Antibody recognition of a bacterial DUF1653 protein

The target is a bacterial DUF1653 domain-containing protein, possibly a single domain of it. Its site spans helices, strands and loops, mixing charged side chains with aromatic and aliphatic ones.

Target sequence: MENRIFHPGDIVRHFKRERLTEGEKRTNRYLYQIVGPAVHSETREPLMVYQALYGDFGLYVRPYAMFCSEVDHKKYPDVKQKYRFEKV

Starting antibody Fv: VH: EVQLVQSGAEVKKPGSSVKVSCKASGGTFSYHLISWVRQAPGQGLEWMGVILPLWSATNYAQKFQGRVTITADESTSTAYMELSSLRSEDTAVYYCARPDGPYELDDALDYWGQGTLVTVSS VL: NFMLTQPHSVSESPGKTVTISCTRSSGSIESGAVQWYQQRPGSAPTTVIYDGSYRPSGVPDRFSGSIDSSSNSASLTISGLKTEDEADYYCQSLDESISHLVFGGGTKLTVL

A model of the two together, with the target as the first chain:
Amino acid sequence: MENRIFHPGDIVRHFKRERLTEGEKRTNRYLYQIVGPAVHSETREPLMVYQALYGDFGLYVRPYAMFCSEVDHKKYPDVKQKYRFEKV
Amino acid sequence: EVQLVQSGAEVKKPGSSVKVSCKASGGTFSYHLISWVRQAPGQGLEWMGVILPLWSATNYAQKFQGRVTITADESTSTAYMELSSLRSEDTAVYYCARPDGPYELDDALDYWGQGTLVTVSS
Amino acid sequence: NFMLTQPHSVSESPGKTVTISCTRSSGSIESGAVQWYQQRPGSAPTTVIYDGSYRPSGVPDRFSGSIDSSSNSASLTISGLKTEDEADYYCQSLDESISHLVFGGGTKLTVL
Repeated sequence: MENRIFHPGDIVRHFKRERLTEGEKRTNRYLYQIVGPAVHSETREPLMVYQALYGDFGLYVRPYAMFCSEVDHKKYPDVKQKYRFEKV
Repeated sequence: EVQLVQSGAEVKKPGSSVKVSCKASGGTFSYHLISWVRQAPGQGLEWMGVILPLWSATNYAQKFQGRVTITADESTSTAYMELSSLRSEDTAVYYCARPDGPYELDDALDYWGQGTLVTVSS
Repeated sequence: NFMLTQPHSVSESPGKTVTISCTRSSGSIESGAVQWYQQRPGSAPTTVIYDGSYRPSGVPDRFSGSIDSSSNSASLTISGLKTEDEADYYCQSLDESISHLVFGGGTKLTVL
């Protein structure tokens, strides 16, 4: 059911997209395109690189495990999305 | 269970520097953003900057750019804030604070140190 | 770059309801999560609302938060006021364009 392998070009949504107003849901807010996995050259930490599809279209990076992590449903009990980032 | 314990109060002269420490316990130090927030007597909260210890990555509020240096020592799980060229208006309580979850600047600051009073007097 | 504006003070009687506003000066209030902190004298702030309307464990349900897009503001509402609610209250949001945290100026709540 759930595909947790990310390829360059995949579109993902951050869980905060669920909380957008109806007007903002017509935009690309909280949508990102996967650039791909990377490795921090000094620490060797696995990373995920992704690009916002809204705003200034910035490039972002975070630890790969954190990118793949689940929503804390104790903090966000009305969020239906299981993972912090999911493929569209 | 997460605790942030700060260094003690300091009295400084104008033109000098102060370095406040913030020792974290009860969690993974490297992955949690640590912000520094100050509060002058009778005034509001003022964000100074943040560090991600994992990469020693910092971002400073414009007002403090050039005077503030935030560092982290992963081996001791301690963050530091150094403010230079002190003036009387730098008299404030300085807090370190961090979110509950890792790596999210858009989260609330759920854990705060006890605060460190820095008094700058001529 | 934006500011968050709060009333300097509000007051109300025990058992009544107050609402503290937090108005964003430019850009949308919805572009960053809005947090609310309570600070009693001599103490560090504590979170009473996060991401606009969520309550941390241990915060009474008489504390509630809301977002009003049309006025570009967030609100903290405290019903059933108790004398222990007398404190300073701060809103806070992220300026996503520069990755800076922004605090509102603070509101002193007096419970008469």

Binder residues carry H: (heavy) or L: (light) and are numbered sequentially along each chain; unprefixed residues belong to the target. All structures and outcomes are computed predictions, and no binding has been measured.

Initially, the heavy chain covers Leu47, Pro63 and Met66 and pairs acidic residues with Lys16, Arg62, Lys75 and Arg84. The light chain meets Arg19, Glu24, Arg29 and the loop around Tyr76. Each mutant is made from, and compared with, the best design so far, the incumbent.

1. H:p.Tyr31Glu/L:p.Glu30Trp/L:p.Asp51Ile produces looser predicted binding than the starting design, which remains the incumbent. H:Tyr31 originally hydrogen-bonds to Glu45 and rests on Met66, L:Glu30 lies near Glu24, and L:Asp51 pairs with Arg19. The mutant cannot be placed reliably. An acid facing Glu45 and the loss of a salt bridge are both plausible costs.

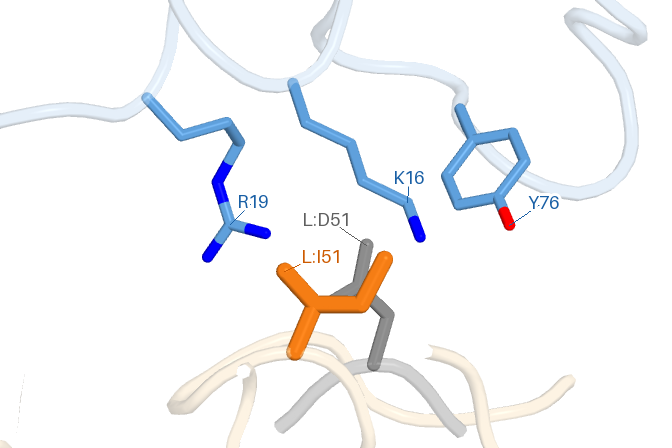
L:p.Asp51Ile (old side chain gray, new orange) with target residues Lys16, Arg19 and Tyr76 in blue. Each close-up shows one of several predicted models, with close polar atoms joined by dashes; only those that persist from model to model count as bonds in the text.

2. Following H:p.Asp106Asn/L:p.Glu30Phe, predicted binding is essentially unchanged, and the incumbent stays. In CDR-H3, the amide keeps only a backbone hydrogen bond to Lys16 where the acid makes a salt bridge. In CDR-L1, phenylalanine lies against Glu24 without like-charge repulsion. A loss and a gain may be cancelling.

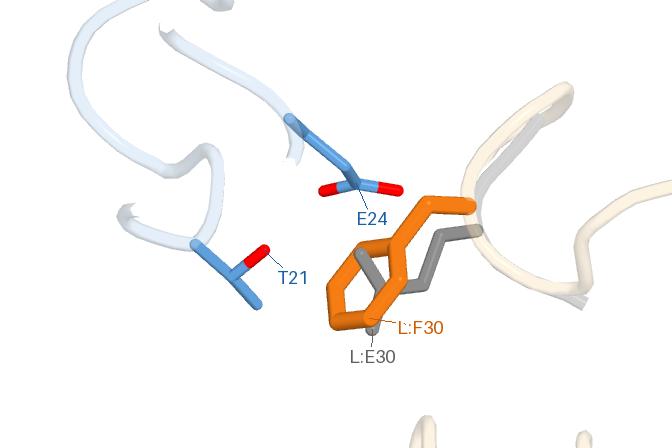
L:p.Glu30Phe beside target Thr21 and Glu24.

3. With H:p.Tyr31Ala/H:p.Asp107Tyr/L:p.Ser28Tyr, the modelled complex seems far more loosely bound, and the edits are dropped. Alanine lacks the ring and hydroxyl that reach Met66 and Glu45. The new tyrosines add bulk where H:Asp107 only grazes Lys75 and Tyr76 and L:Ser28 has no lasting contact. No dependable binding mode emerges to distinguish these effects.

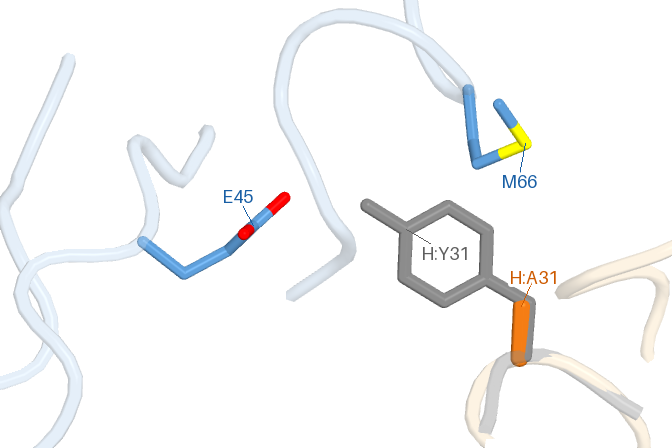
H:p.Tyr31Ala, overlaid on the incumbent's pose, with target Glu45 and Met66.

4. The computed verdict on L:p.Asp51Glu is inconsequential, so aspartate stays. The longer CDR-L2 acid pairs with Lys16 instead of Arg19 and leaves Tyr76. One basic partner apparently serves about as well as the other.

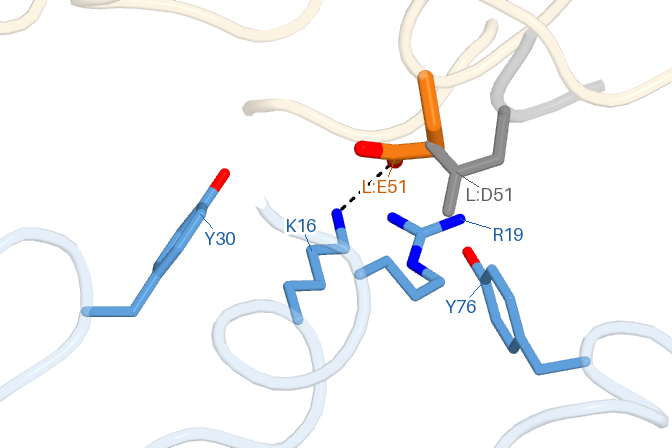
L:p.Asp51Glu among target Lys16, Arg19, Tyr30 and Tyr76.

5. H:p.Gly101Gln produces tighter predicted binding and gives a new incumbent. The CDR-H3 glycine has no persistent contact, whereas glutamine hydrogen-bonds to Asp72. A neutral amide probably suits this spot because it engages the acid without adding charge beside Lys75. Elsewhere, H:Trp55 reaches Val61, and H:Asp106 gains hydrogen bonds to Lys16 and Tyr30.

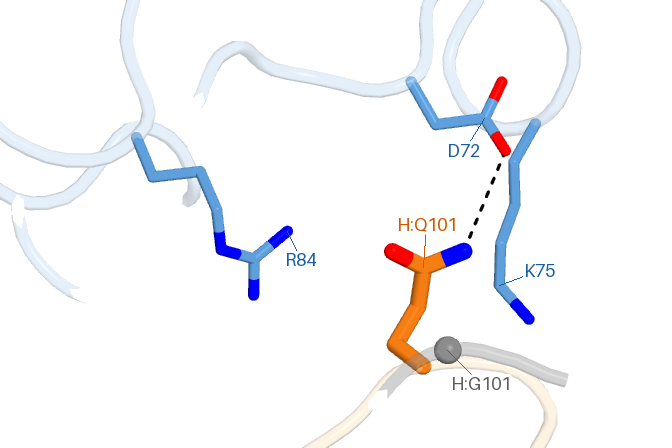
H:p.Gly101Gln with target Asp72, Lys75 and Arg84.

6. Following H:p.Trp55Tyr/H:p.Asp106Leu/L:p.Tyr54Trp, predicted binding is severely impaired, and the incumbent stands. Leucine cannot reproduce the polar bonds of H:Asp106 to Lys16 and Tyr30. The aromatic swaps alter rings fitted against His40, Leu47 and Val61 (H:Trp55) and against Arg19 and the Tyr76 loop (L:Tyr54). The mutant's placement is too uncertain to apportion blame.

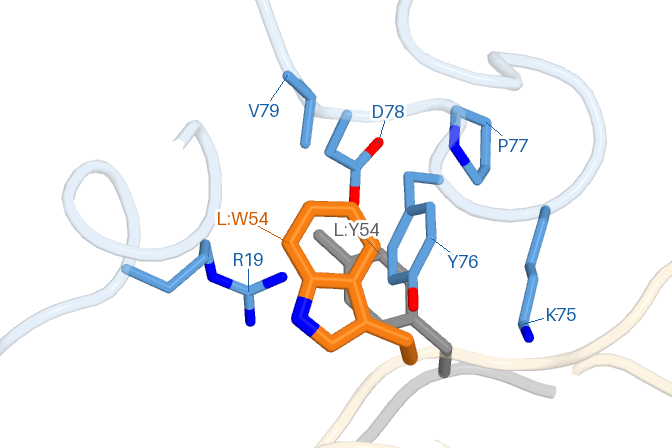
L:p.Tyr54Trp with target Arg19 and the stretch from Lys75 to Val79.

7. With L:p.Glu30Arg/L:p.Tyr54Asp, the modelled complex seems more loosely bound, and neither edit is kept. Both new residues form salt bridges, L:Arg30 to Glu24 and L:Asp54 to Arg19. However, the tyrosine's packing along Tyr76, Pro77 and Asp78 disappears, as does the bridge from H:Asp106 to Lys16. The new ion pairs apparently fail to repay these losses.

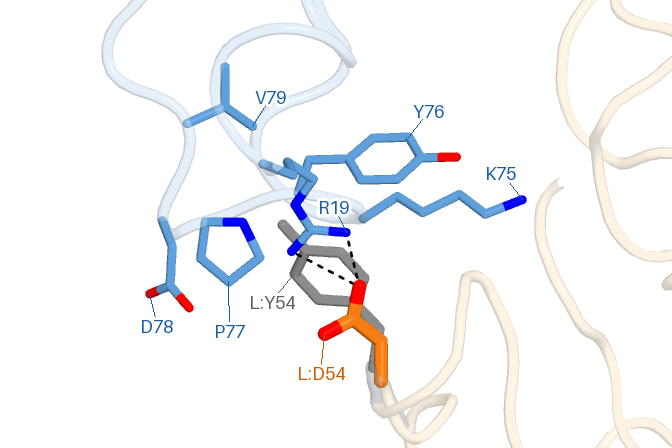
L:p.Tyr54Asp with target Arg19, Tyr76, Pro77 and Asp78.

8. The computed verdict on L:p.Glu30Tyr/L:p.Ser31Asp/L:p.Asp51Lys is strongly detrimental, and the incumbent remains. Lysine puts a positive charge where L:Asp51 pairs with Arg19, a likely source of repulsion. The other edits alter residues that hydrogen-bond to Thr21 and Arg29. Without a trustworthy structure, the explanation is tentative.

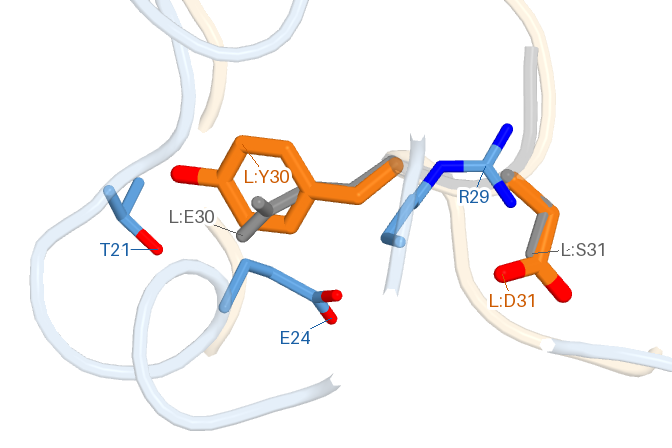
L:p.Glu30Tyr/L:p.Ser31Asp, overlaid on the incumbent's pose, with target Thr21, Glu24 and Arg29.

9. L:p.Glu30Phe/L:p.Gly32Asp/L:p.Ala33Leu produces tighter predicted binding, and all three edits enter the incumbent. Where glycine only brushes Arg29, L:Asp32 forms a salt bridge to it and hydrogen-bonds to Tyr30. L:Phe30 replaces an acid near Glu24 with a ring lying against Glu24 and Arg29, while L:Leu33 makes marginal contact. CDR-L1 now appears to match Arg29 in both charge and shape.

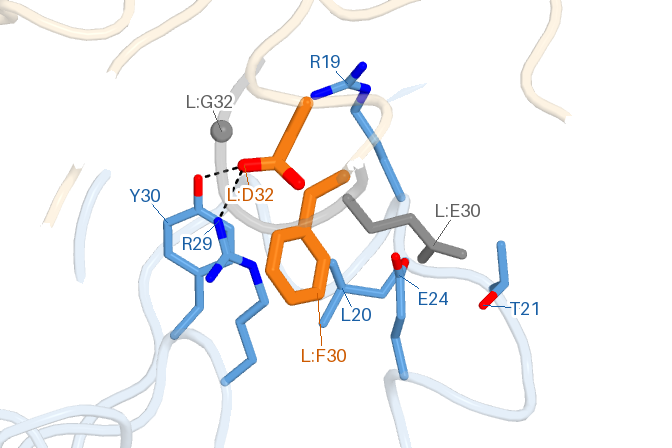
L:p.Glu30Phe/L:p.Gly32Asp with target Thr21, Glu24, Arg29 and Tyr30.

10. Following L:p.Asp32Ser, the complex shows impaired predicted binding, so aspartate is retained. Serine scarcely reaches Arg29 and loses Tyr30, and L:Phe30 also slips off Arg29. This single edit identifies L:Asp32 as a contributor, probably because its carboxylate anchors the arginine.

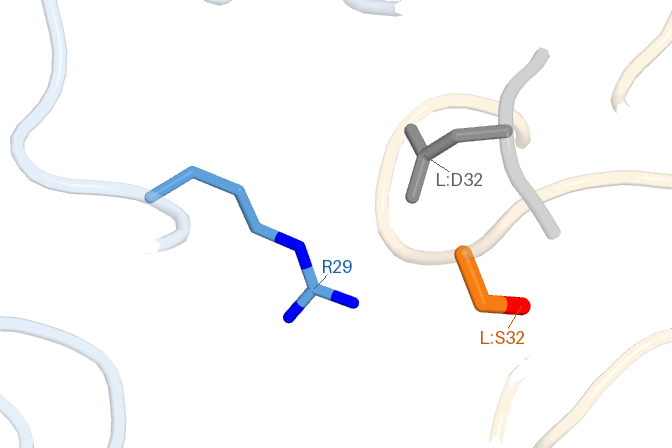
L:p.Asp32Ser near target Arg29, with the incumbent overlaid on the mutant's pose.

11. With L:p.Ile29Leu, the modelled complex seems about as tightly bound, and the incumbent is unchanged. Isoleucine merely skims Glu24 and leucine makes no stable contact, as suits a position at the edge of the interface.

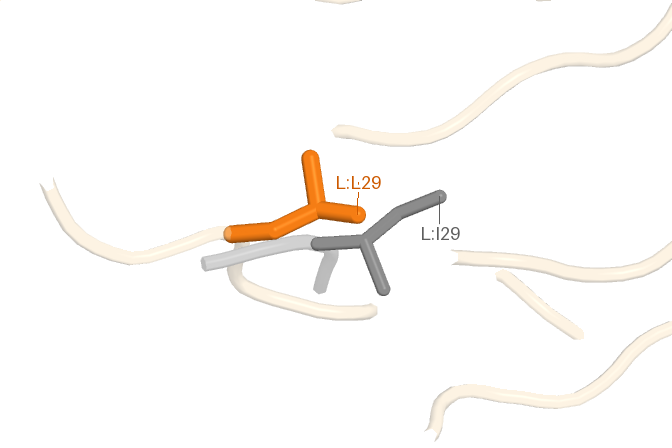
L:p.Ile29Leu, with no target residue close enough to be drawn.

12. The computed verdict on L:p.Phe30Glu/L:p.Tyr50Asp is beneficial, making this mutant the incumbent. The framework residue L:Tyr50 rests against Lys75 and Tyr76 and hydrogen-bonds to the Lys75 backbone; aspartate instead pairs with that lysine's charge. This salt bridge may outweigh the return of an acid beside Glu24, although the edits come together.

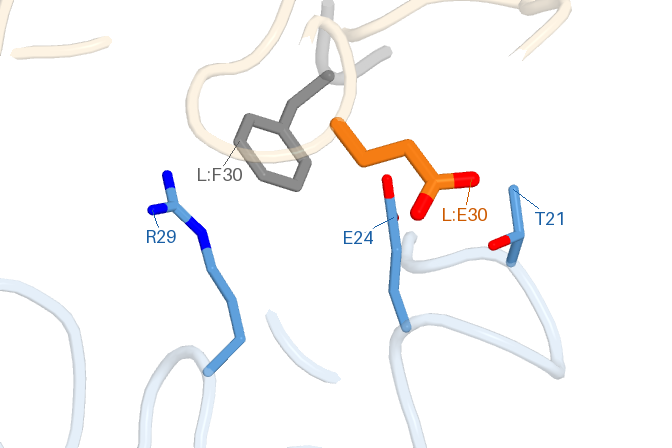
L:p.Phe30Glu with target Thr21, Glu24 and Arg29.

13. L:p.Ile29Leu/L:p.Glu30Phe produces tighter predicted binding and is carried forward. The ring again covers Glu24 and Arg29, L:Ser31 gains hydrogen bonds to Glu24, and L:Leu29 hardly engages the target. Phenylalanine is thus the likelier contributor. This incumbent differs from mutant 11 only by L:Asp50, which supports a benefit from that acid too.

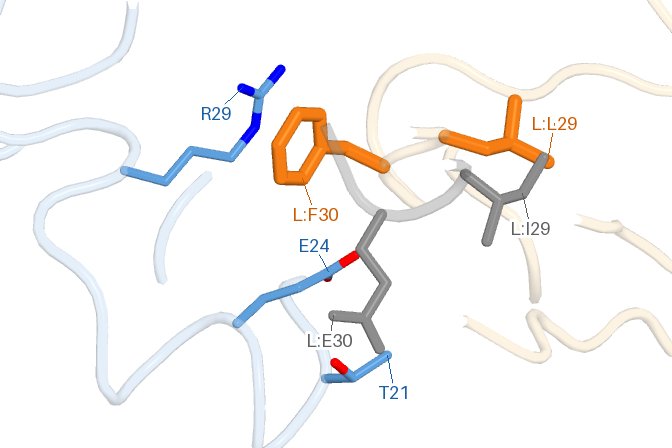
L:p.Ile29Leu/L:p.Glu30Phe with target Thr21, Glu24 and Arg29.

14. Following L:p.Leu29Phe/L:p.Asp32Lys/L:p.Tyr54Asn, predicted binding is greatly impaired, and the mutant is set aside. L:Lys32 gives up Arg29 and Tyr30 and lies against Arg19 and Leu20. L:Asn54 keeps Arg19 but loses Asp78, and L:Phe29 finds no partner. The charge reversal is a likely cause, given that serine already fares worse than L:Asp32.

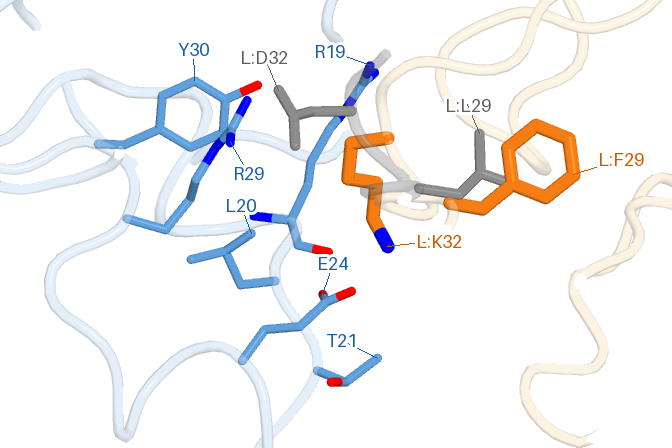
L:p.Leu29Phe/L:p.Asp32Lys with target Arg19, Leu20, Glu24, Arg29 and Tyr30.

15. With L:p.Phe30Trp, the modelled complex seems about as tightly bound, so phenylalanine stays. The indole preserves packing against Glu24 and Arg29 and extends to Thr27. The smaller ring apparently covers the useful surface already.

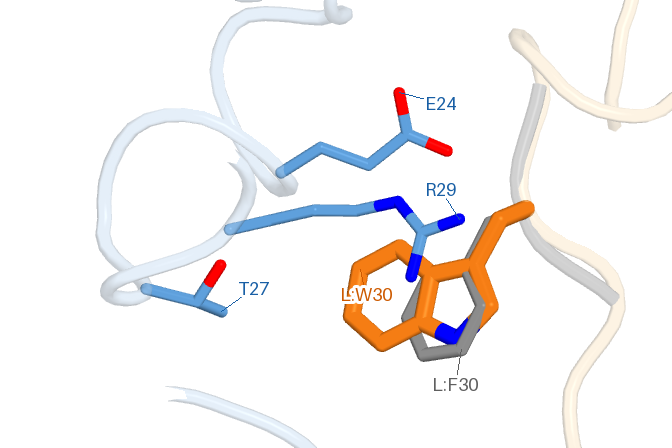
L:p.Phe30Trp with target Glu24, Thr27 and Arg29.

16. The computed verdict on H:p.Trp55Ser/H:p.Asp100Gly is detrimental, and the incumbent holds. In CDR-H2, serine loses the indole's hydrogen bond to Glu45 and its cover over Leu47 and Pro63. Glycine removes a like charge near Asp72, but also most of that position's contact with Lys75. Lost packing probably outweighs any electrostatic relief.

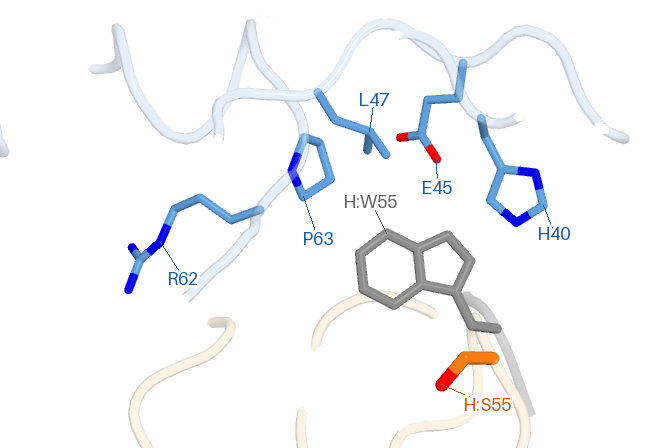
H:p.Trp55Ser with target His40, Glu45, Leu47 and Pro63.

17. H:p.Gln101Gly/L:p.Phe30Glu/L:p.Leu33Ala produces much looser predicted binding and is discarded. These reversions remove the glutamine's contacts with Asp72, Lys75 and Tyr76, return an acid beside Glu24, and withdraw a leucine that by now lies against Arg29. The result agrees with mutants 5 and 13 but leaves the share of L:Leu33 unresolved.

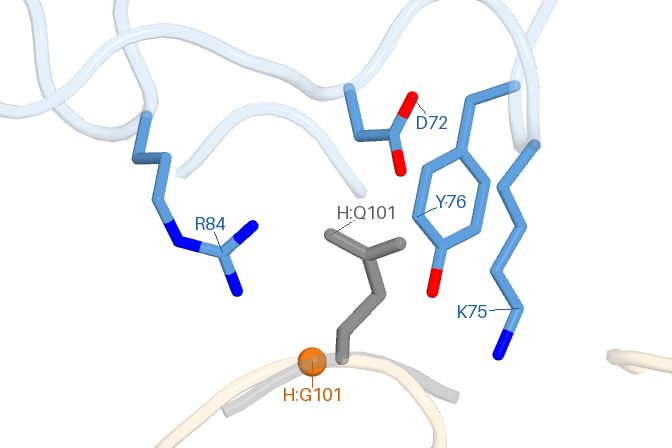
H:p.Gln101Gly with target Asp72, Lys75, Tyr76 and Arg84.

18. Following L:p.Ser31His, the complex shows impaired predicted binding, and serine is kept. Histidine retains the backbone hydrogen bond to Glu24 but loses the side-chain one. It also gains contacts with Arg19 and Thr21, so the contacts alone do not clearly explain the decline.

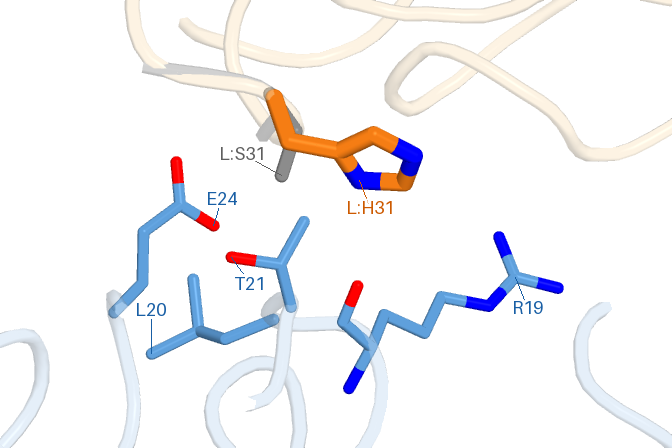
L:p.Ser31His with target Arg19, Leu20, Thr21 and Glu24.

The best design overall is mutant 13, with a confidently modelled interface and far better predicted binding than the start. It carries H:p.Gly101Gln/L:p.Ile29Leu/L:p.Glu30Phe/L:p.Gly32Asp/L:p.Ala33Leu/L:p.Tyr50Asp.

Final sequence: VH: EVQLVQSGAEVKKPGSSVKVSCKASGGTFSYHLISWVRQAPGQGLEWMGVILPLWSATNYAQKFQGRVTITADESTSTAYMELSSLRSEDTAVYYCARPDQPYELDDALDYWGQGTLVTVSS VL: NFMLTQPHSVSESPGKTVTISCTRSSGSLFSDLVQWYQQRPGSAPTTVIDDGSYRPSGVPDRFSGSIDSSSNSASLTISGLKTEDEADYYCQSLDESISHLVFGGGTKLTVL

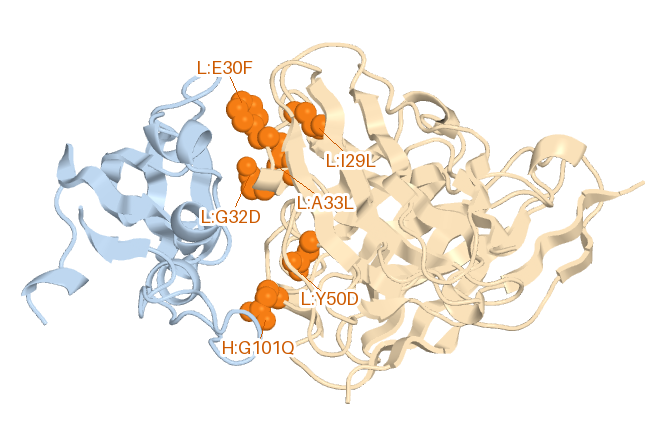
The final complex, target pale blue and binder pale orange, with side chains that differ from the start as orange spheres.

The predictions favor a binder that meets this target's basic residues with carboxylates. The best-supported are L:Asp32, against Arg29 and Tyr30, and L:Asp50, between Arg19 and Lys75. L:Asp51 serves Lys16 and Arg19, and glutamate is tolerated there in the starting design. H:Glu104, paired with Arg62 and Arg84, and H:Asp110, paired with Lys75, fit the pattern but are untested.

Near the target's acids, the predictions favor neutral residues: glutamine at H:101 for Asp72, and serine at L:31 for Glu24. Phenylalanine or tryptophan suits L:30, although a gain from the ring appears only in designs that also carry L:Asp32 and L:Leu33. The aromatics H:Tyr31, H:Trp55 and L:Tyr54 cover Met66, the Leu47–Pro63 patch and the Arg19–Asp78 surface, respectively. Every mutant replacing one fares worse, though always alongside other edits. The changes to avoid, on these predictions, are stripping away those rings, placing lysine at L:32 or L:51, and removing the acid that holds Arg29.